Mutating a nanobody against elongation factor 1-beta

The target is elongation factor 1-beta from Nitrososphaerota, or possibly one domain of it: MAKVLMLIRVMPSDETVDLDGLVDKISKGLPEGIELRESKREPIAFGAESLLMAFTMPDEEGHAYALEEYLRSFPEIQEFVTEFVTRI

The starting nanobody, numbered sequentially rather than by an antibody scheme, is: QVQLQESGGGLVQAGGSLRLSCVASGRIDSDWILVWFRQAPGKERKFVAAIFSTLTVYAESVKGRFTISRDNAKNTVHLQMNSLKPEDTAVYYCHSHDFITGRSYWGKGTQVTVSS

Computed backbone of the complex, before any changes:
């Protein structure tokens, strides 16, 4: 089955956000068909960190949109940017 | 500026093996994604394999035959290609995406030809 790999950078709302907890929350509520394959903290500046998250999903319309809408539902997320997408 | 240079391509008989290398020059921050793509004559460029952090991902057509790996000390990514088939004949491109700058980089490609 054709799939898509999508890497998203997630910026937390502030430095008090528990990033490990956020990853856990995101992973457990993912829309059907979407898997979190890897996450990594990335330092940005002076104690601030972002998350680089790798997701896979079926290569079908609607999955990327569902993931983005799901991420928008988290008050712990200030913003997110899709950095890389490839059909795998 | 980052430049990517592939090597290790060539002519090989079906069933044989090749090891491709991609050396990055210039400054690359940690945790960038490295991807191998390939393009057969007259075909669209297709995904082969990717490595990001500890995650490796393979196209279904190469799973179990190809292995992607990274040597961070040498700023190099490899593609070990075993059990090669004529269908693997293509130009193989190394690709990287820098998440900080948003820039993508492509190598010039290396030819792999698998004879029956």
């Amino acid at each position: 089955m054709a799939k898509v790999l999508m890497l998203i950078r997630v910026m937390p709302s502030d430095e008090t956000v528990d990033l490990d907890g956020l990853v856990d929350k995101i992973s457990k509520g993912l829309p059907e068909g979407i898997e979190l394959r890897e996450s990594k903290r990335e330092p940005i500046a002076f104690g601030a960190e972002s998350l680089l998250m790798a997701f896979t999903m079926p290569d079908e319309e609607g999955h990327a949109y569902a993931l983005e809408e799901y991420l928008r539902s988290f008050p712990e997320i200030q913003e997110f940017v899709t950095e890389f997408v490839t059909r795998i | 500026q980052v430049q990517l240079q592939e090597s290790g391509g060539g002519l090989v008989q079906a069933g044989g093996s090749l090891r491709l290398s991609c050396v990055a020059s210039g400054r690359i921050d940690s945790d960038w994604i490295l991807v191998w793509f390939r393009q057969a004559p007259g075909k669209e460029r297709k995904f082969v394999a990717a490595i990001f952090s500890t995650l490796t991902v393979y196209a279904e057509s190469v799973k179990g035959r190809f292995t992607i790996s990274r040597d961070n000390a040498k700023n190099t990514v490899h593609l070990q290609m075993n059990s090669l088939k004529p269908e693997d004949t293509a130009v193989y491109y190394c690709h990287s995406h820098d998440f900080i700058t948003g820039r993508s980089y492509w190598g010039k490609g290396t030819q792999v030809t698998v004879s029956s």

Every structure and binding outcome here is predicted, and none is measured.

The first mutant combines T56V in the binder's CDR2 with I100V in CDR3. The original side chains only graze target R37 and E42, respectively. Predicted affinity is essentially unchanged, so the starting design remains the incumbent, the best so far and the base for the next mutant. Both valines make the same glancing contacts, which suggests that little depends on these small changes at the rim.

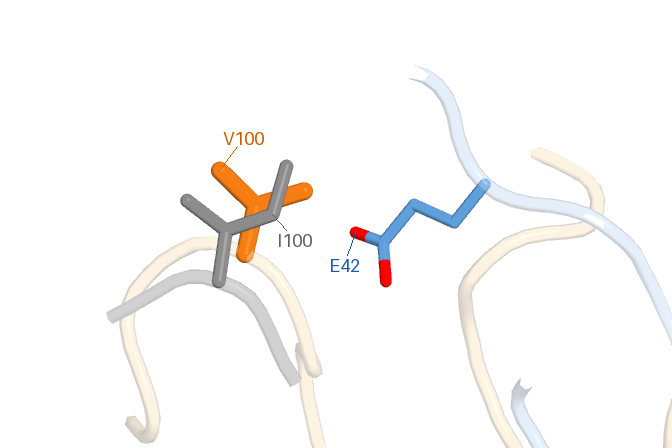
Binder I100V is shown near target E42, with the old side chain gray, the new one orange and the target blue. In every panel, a dashed line is a polar contact in that particular model; the description keeps to bonds found in a majority of the models.

Next come D31Y, F52V and T56L. Binder D31, in CDR1, forms a salt bridge with target K40, while F52, in CDR2, rests against target L7, E38, L52 and A54, and T56 is peripheral. The result is a large predicted loss. The binder shifts, Y31 finds no steady partner, V52 retains only target L7, and L56 brushes target E38. Valine may be too small to cover this largely hydrophobic patch, though the three mutations cannot be separated.

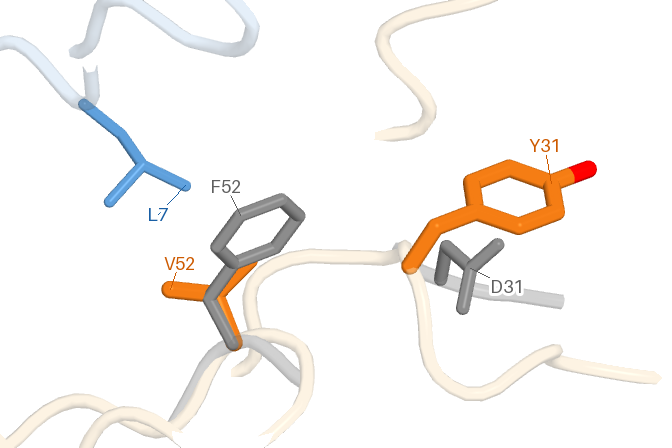
Binder F52V and D31Y appear with target L7, the old binder overlaid on the new pose.

F99Y adds a hydroxyl to a CDR3 ring that contacts target L7, L52, E83 and F84. This is computed to be unfavorable. Of those partners, tyrosine keeps only E83, and the binder moves, breaking the salt bridge from its D31 to target K40. A polar hydroxyl is probably hard to accommodate among these nonpolar side chains.

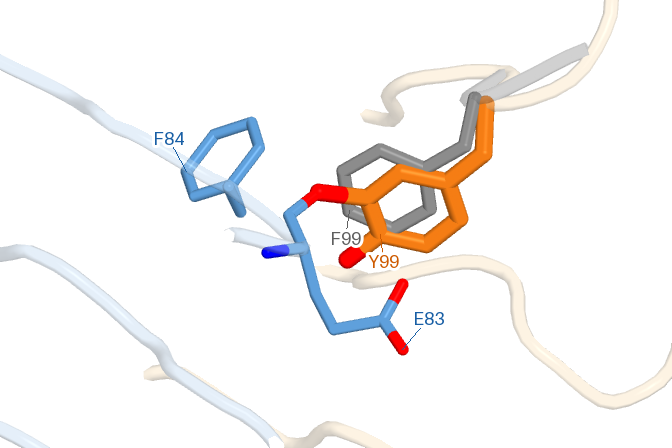
Binder F99Y appears with target E83 and F84, the old binder overlaid on the new pose.

T54R changes a CDR2 threonine that hydrogen-bonds to target E38 through both backbone and side chain. Predicted affinity is higher, and this mutant becomes the incumbent. R54 keeps the backbone bond and lies against E38. A positive charge beside that glutamate plausibly outweighs the lost hydroxyl bond.

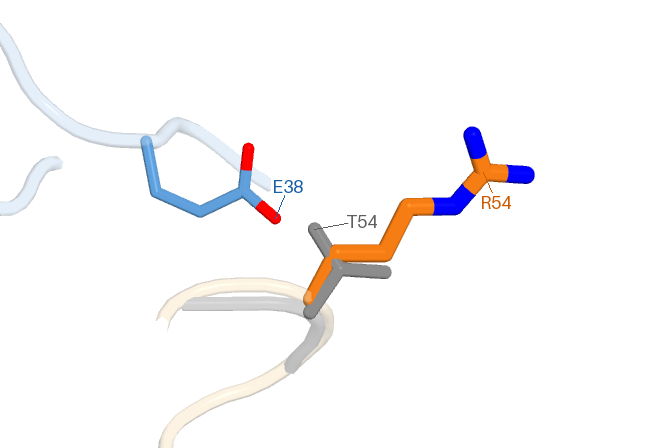
Binder T54R is shown with target E38.

On the R54 background, I33E, F52E and T56I are tried together. Binder I33, in CDR1, touches target L7 and F84, F52 covers the patch around target L7, and T56 skims target R37. The predicted effect is strongly negative. No reliable binding arrangement emerges, so there are no new contacts to interpret. Placing two carboxylates against a hydrophobic surface is the likely problem.

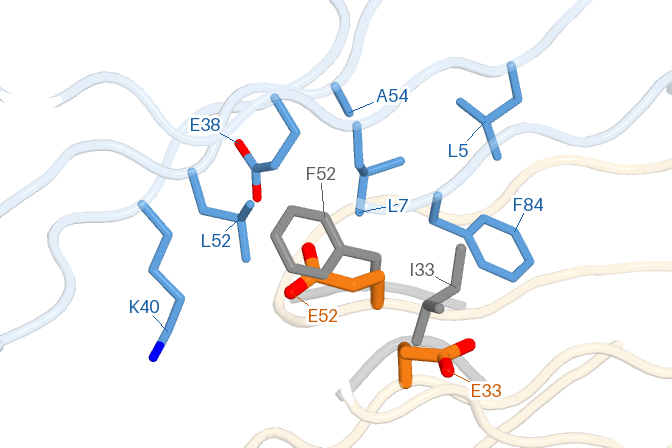
Binder F52E and I33E are laid onto the earlier pose, among target residues including L7, E38, L52 and F84.

T56I is then tested alone, replacing the threonine that sits just within reach of target R37. The predicted effect is neutral, and the mutation is not kept. Isoleucine makes the same marginal contact, which points to the two glutamates as the trouble in the preceding mutant.

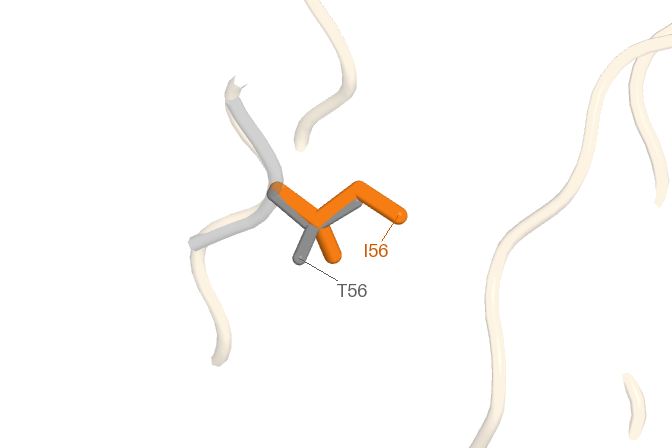
Binder T56I is shown with no target residue close enough to draw.

Another mutant carries S30T, I33L and F52Y. Binder S30, in CDR1, hydrogen-bonds to target K40, I33 spans target L7 and F84, and F52 occupies the neighboring patch. Predicted affinity is far lower. In a shifted pose, T30 has no steady contact, L33 keeps only F84, and Y52 touches target L7 and L52 while hydrogen-bonding to target E83. Each change looks conservative, so the fit here seems sensitive to small differences.

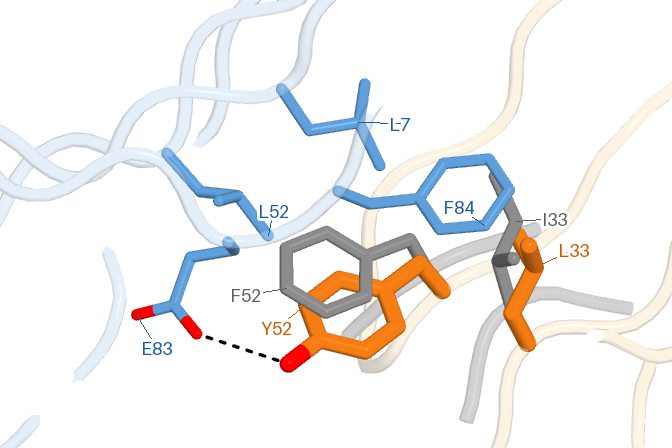
Binder F52Y and I33L appear with target L7, L52, E83 and F84, the old binder overlaid on the new pose.

F52L and V57F both alter CDR2, where F52 meets target L7, E38, L52 and A54, and V57 meets target I88. The pair is expected to reduce affinity sharply. The new leucine holds only target L7 and L52, while F57 leaves I88 for target L5 and A54. Binder S53 also loses its bond to target E38. Moving bulk from one position to another apparently fails to reproduce the original fit.

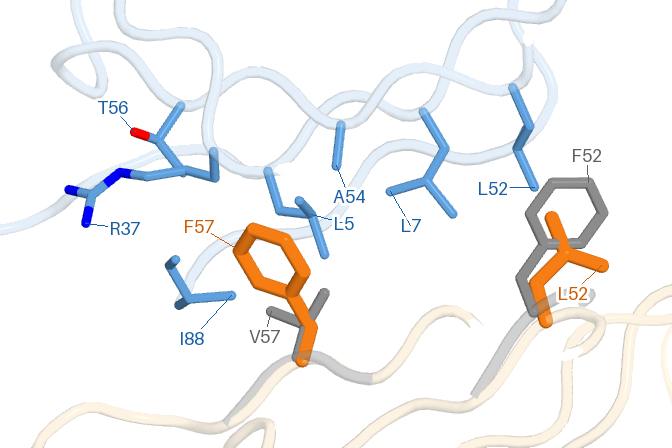
Binder F52L and V57F appear with target residues including L5, L7, L52 and A54, the old binder overlaid on the new pose.

V57W is paired with F99Y. Binder V57 leans on target I88, and F99 sits among target L7, L52, E83 and F84, with a backbone hydrogen bond to target R9. A large predicted loss follows, and the binder cannot be placed with confidence. F99Y is already unfavorable alone, and the bulky tryptophan may add crowding.

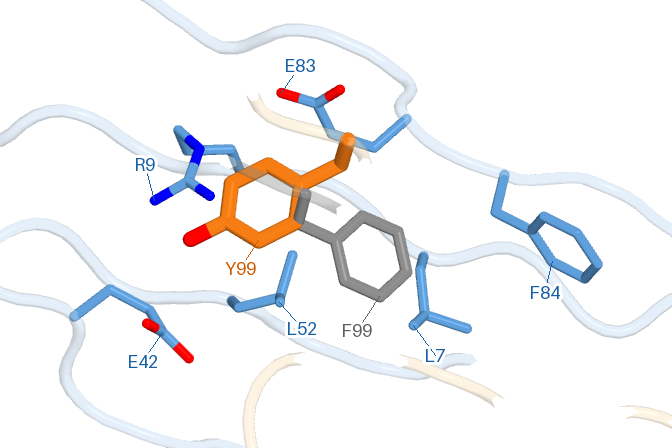
Binder F99Y is laid onto the earlier pose, among target residues including L7, R9, L52 and F84.

F52Y by itself adds one hydroxyl to the ring lying on target L7, E38, L52 and A54. It is computed to be highly unfavorable. Y52 keeps L7 and L52 and hydrogen-bonds to target E83, but the pose shifts, separating binder D31 from target K40 and framework F47 from target T86. The original site seems to have no place for the hydroxyl, and a new hydrogen bond need not repay a disturbed interface.

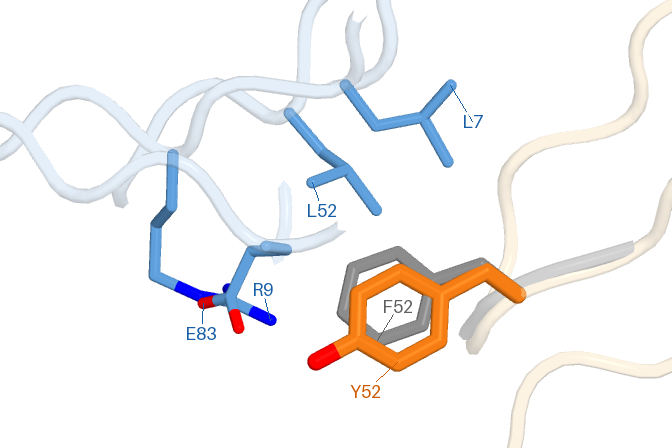
Binder F52Y appears with target L7, R9, L52 and E83, the old binder overlaid on the new pose.

S53R and H97R introduce arginines into CDR2 and CDR3. Binder S53 hydrogen-bonds to target E38, while H97 bonds to the backbone of target E83 and touches F84. Predicted affinity is much lower. R53 forms a salt bridge with target E42, but the binder shifts, and R97 keeps only the F84 contact. These long side chains may not fit the original pose, even with acidic partners nearby.

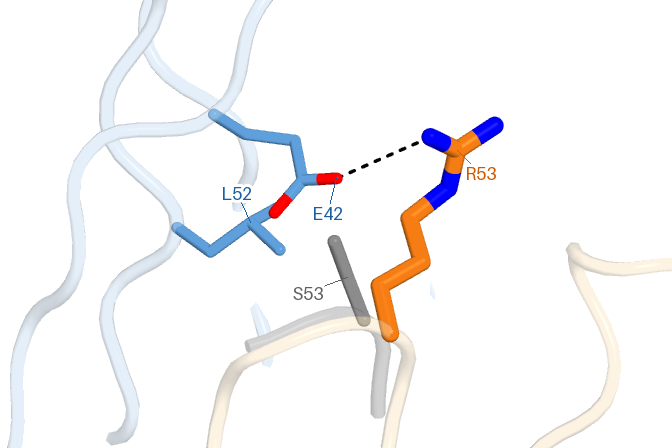
Binder S53R appears with target E42 and L52, the old binder overlaid on the new pose.

D31S comes with G102R. Binder D31 pairs with target K40 but also lies close to the like-charged target E42, and G102, in CDR3, has no steady contact. This gives a predicted gain, and both mutations join R54 in the incumbent. S31 hydrogen-bonds to E42, and R102 forms a salt bridge with target E83. Relief of repulsion, the new charge pair, or both could be responsible.

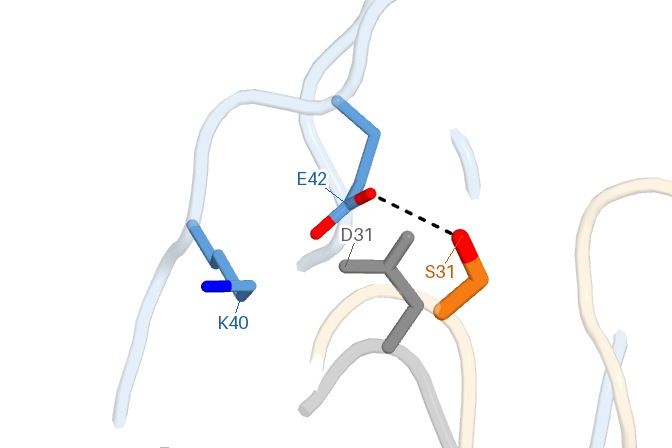
Binder D31S is shown with target K40 and E42.

S30T, S31Y and L55N follow. Binder S30 now only grazes target K40, S31 bonds to target E42, and L55, in CDR2, lies along target R37 and E38. The predicted effect is heavily negative. N55 hydrogen-bonds to R37 and E38, but T30 and Y31 lack steady contacts, and binder V35 and F52 lose target F84 and L52, respectively. The added polar bonds probably cannot replace the lost packing.

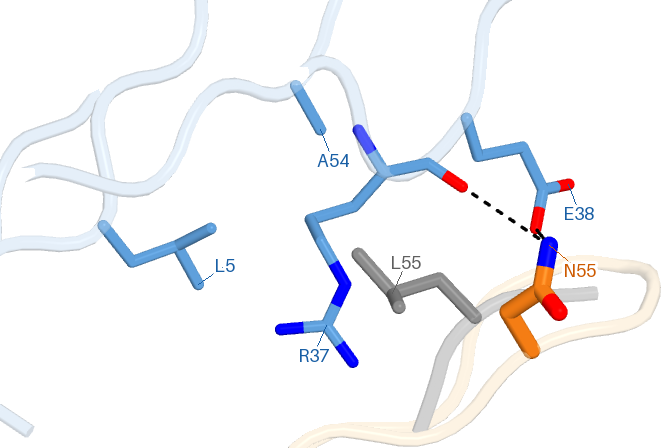
Binder L55N is shown with target L5, R37, E38 and A54.

V35Y and R102H change a CDR1 valine touching target F84 and the arginine paired with target E83. The combination is expected to reduce affinity greatly, and it yields no dependable pose. Tyrosine may crowd F84, and the shorter, mostly neutral histidine is unlikely to preserve the salt bridge, but neither effect is isolated.

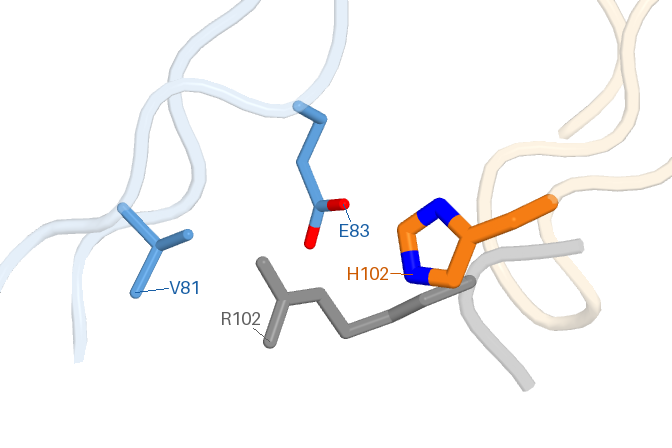
Binder R102H is shown with target V81 and E83.

F52I and S53G alter the ring covering target L7, E38, L52 and A54 and the serine bonded to E38. Predicted affinity is lower. The binder shifts, with I52 against target L52 and E83, G53 scarcely in contact, and R54 detached from E38. Losing the flat ring while making the backbone more flexible may loosen CDR2.

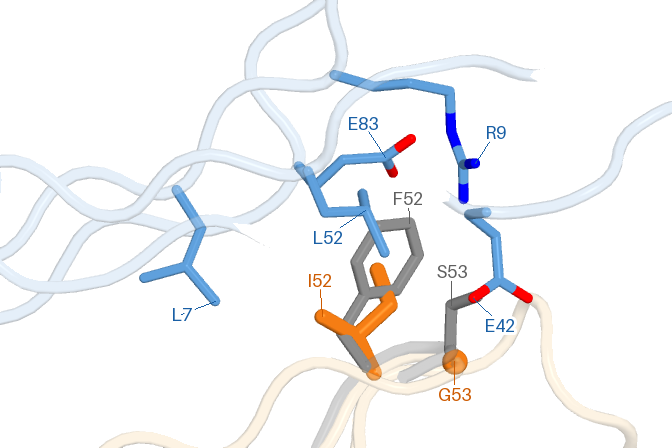
Binder F52I and S53G appear with target residues including E42, L52 and E83, the old binder overlaid on the new pose.

A50R and F99W enlarge two side chains. Binder A50, in CDR2, just reaches target L5, while F99 contacts target L7, R9, L52, E83 and F84. The predicted loss is large, with no trustworthy placement of the binder. Either replacement could be too big for its space, and arginine would also bring charge toward a leucine.

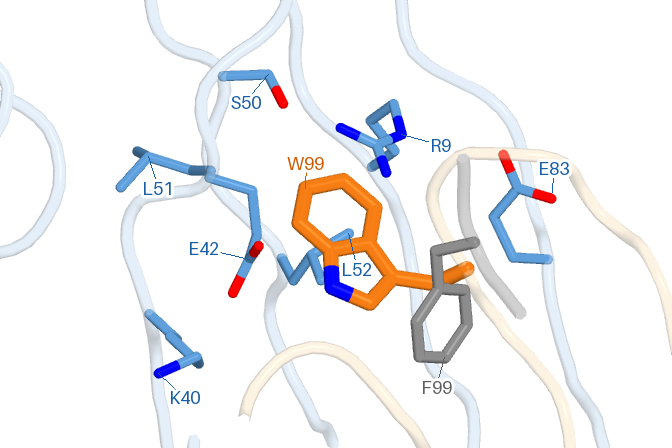
Binder F99W is laid onto the earlier pose, among target residues including R9, E42, L52 and E83.

L34D, S53V and H97Y put one mutation in each CDR. Binder L34 has no steady target contact, S53 bonds to target E38, and H97 touches target E83 and F84, bonding to the E83 backbone. The set is expected to enhance affinity and becomes the incumbent. V53 nestles against target E38 and K40, and Y97 hydrogen-bonds to E83 while still touching F84. Binder S31 gains a bond to target K40 and I100 settles against target E42, although F99 loses F84. Better packing at 53 or 97 may explain the gain, but neither is isolated. D34 still makes no steady contact, so its role is unexplained.

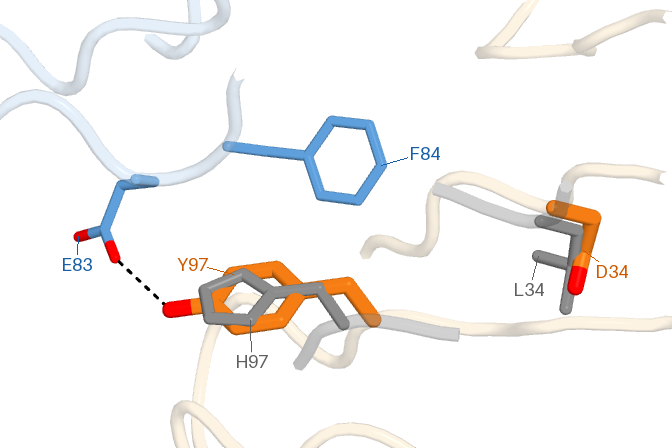
Binder H97Y and L34D are shown with target E83 and F84.

The best design overall carries D31S, L34D, S53V, T54R, H97Y and G102R, with a confidently modelled interface and predicted affinity far above the start: QVQLQESGGGLVQAGGSLRLSCVASGRIDSSWIDVWFRQAPGKERKFVAAIFVRLTVYAESVKGRFTISRDNAKNTVHLQMNSLKPEDTAVYYCHSYDFITRRSYWGKGTQVTVSS

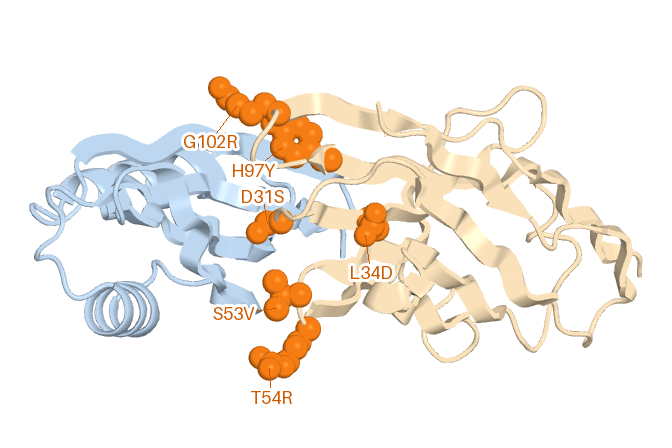
The final complex shows the target in pale blue and the binder in pale orange, with side chains that differ from the start as orange spheres.

Against this target, the predictions favor closely fitted nonpolar side chains over the strand surface formed by target L7, L52, A54 and F84. Binder F52 and F99 are the clearest cases: tyrosine alone is unfavorable at either, especially 52, and every mutant replacing either phenylalanine loses ground. Binder I33, V35 and H95 cover target F84, F47 and V57 meet target I88, and L55 lies along target R37 and E38, although none of these positions is tested alone.

Around that core, the predictions favor complementing the target's glutamates. That means binder arginine at 54 beside E38 and, on evidence from combined mutations, arginine at 102 and tyrosine at 97 for E83, a small neutral serine at 31 between K40 and E42, and a compact valine at 53. Binder position 56 appears to matter little. The changes to avoid are added charge, hydroxyls or bulk in the hydrophobic core, and new polar contacts that come at the cost of the existing packing.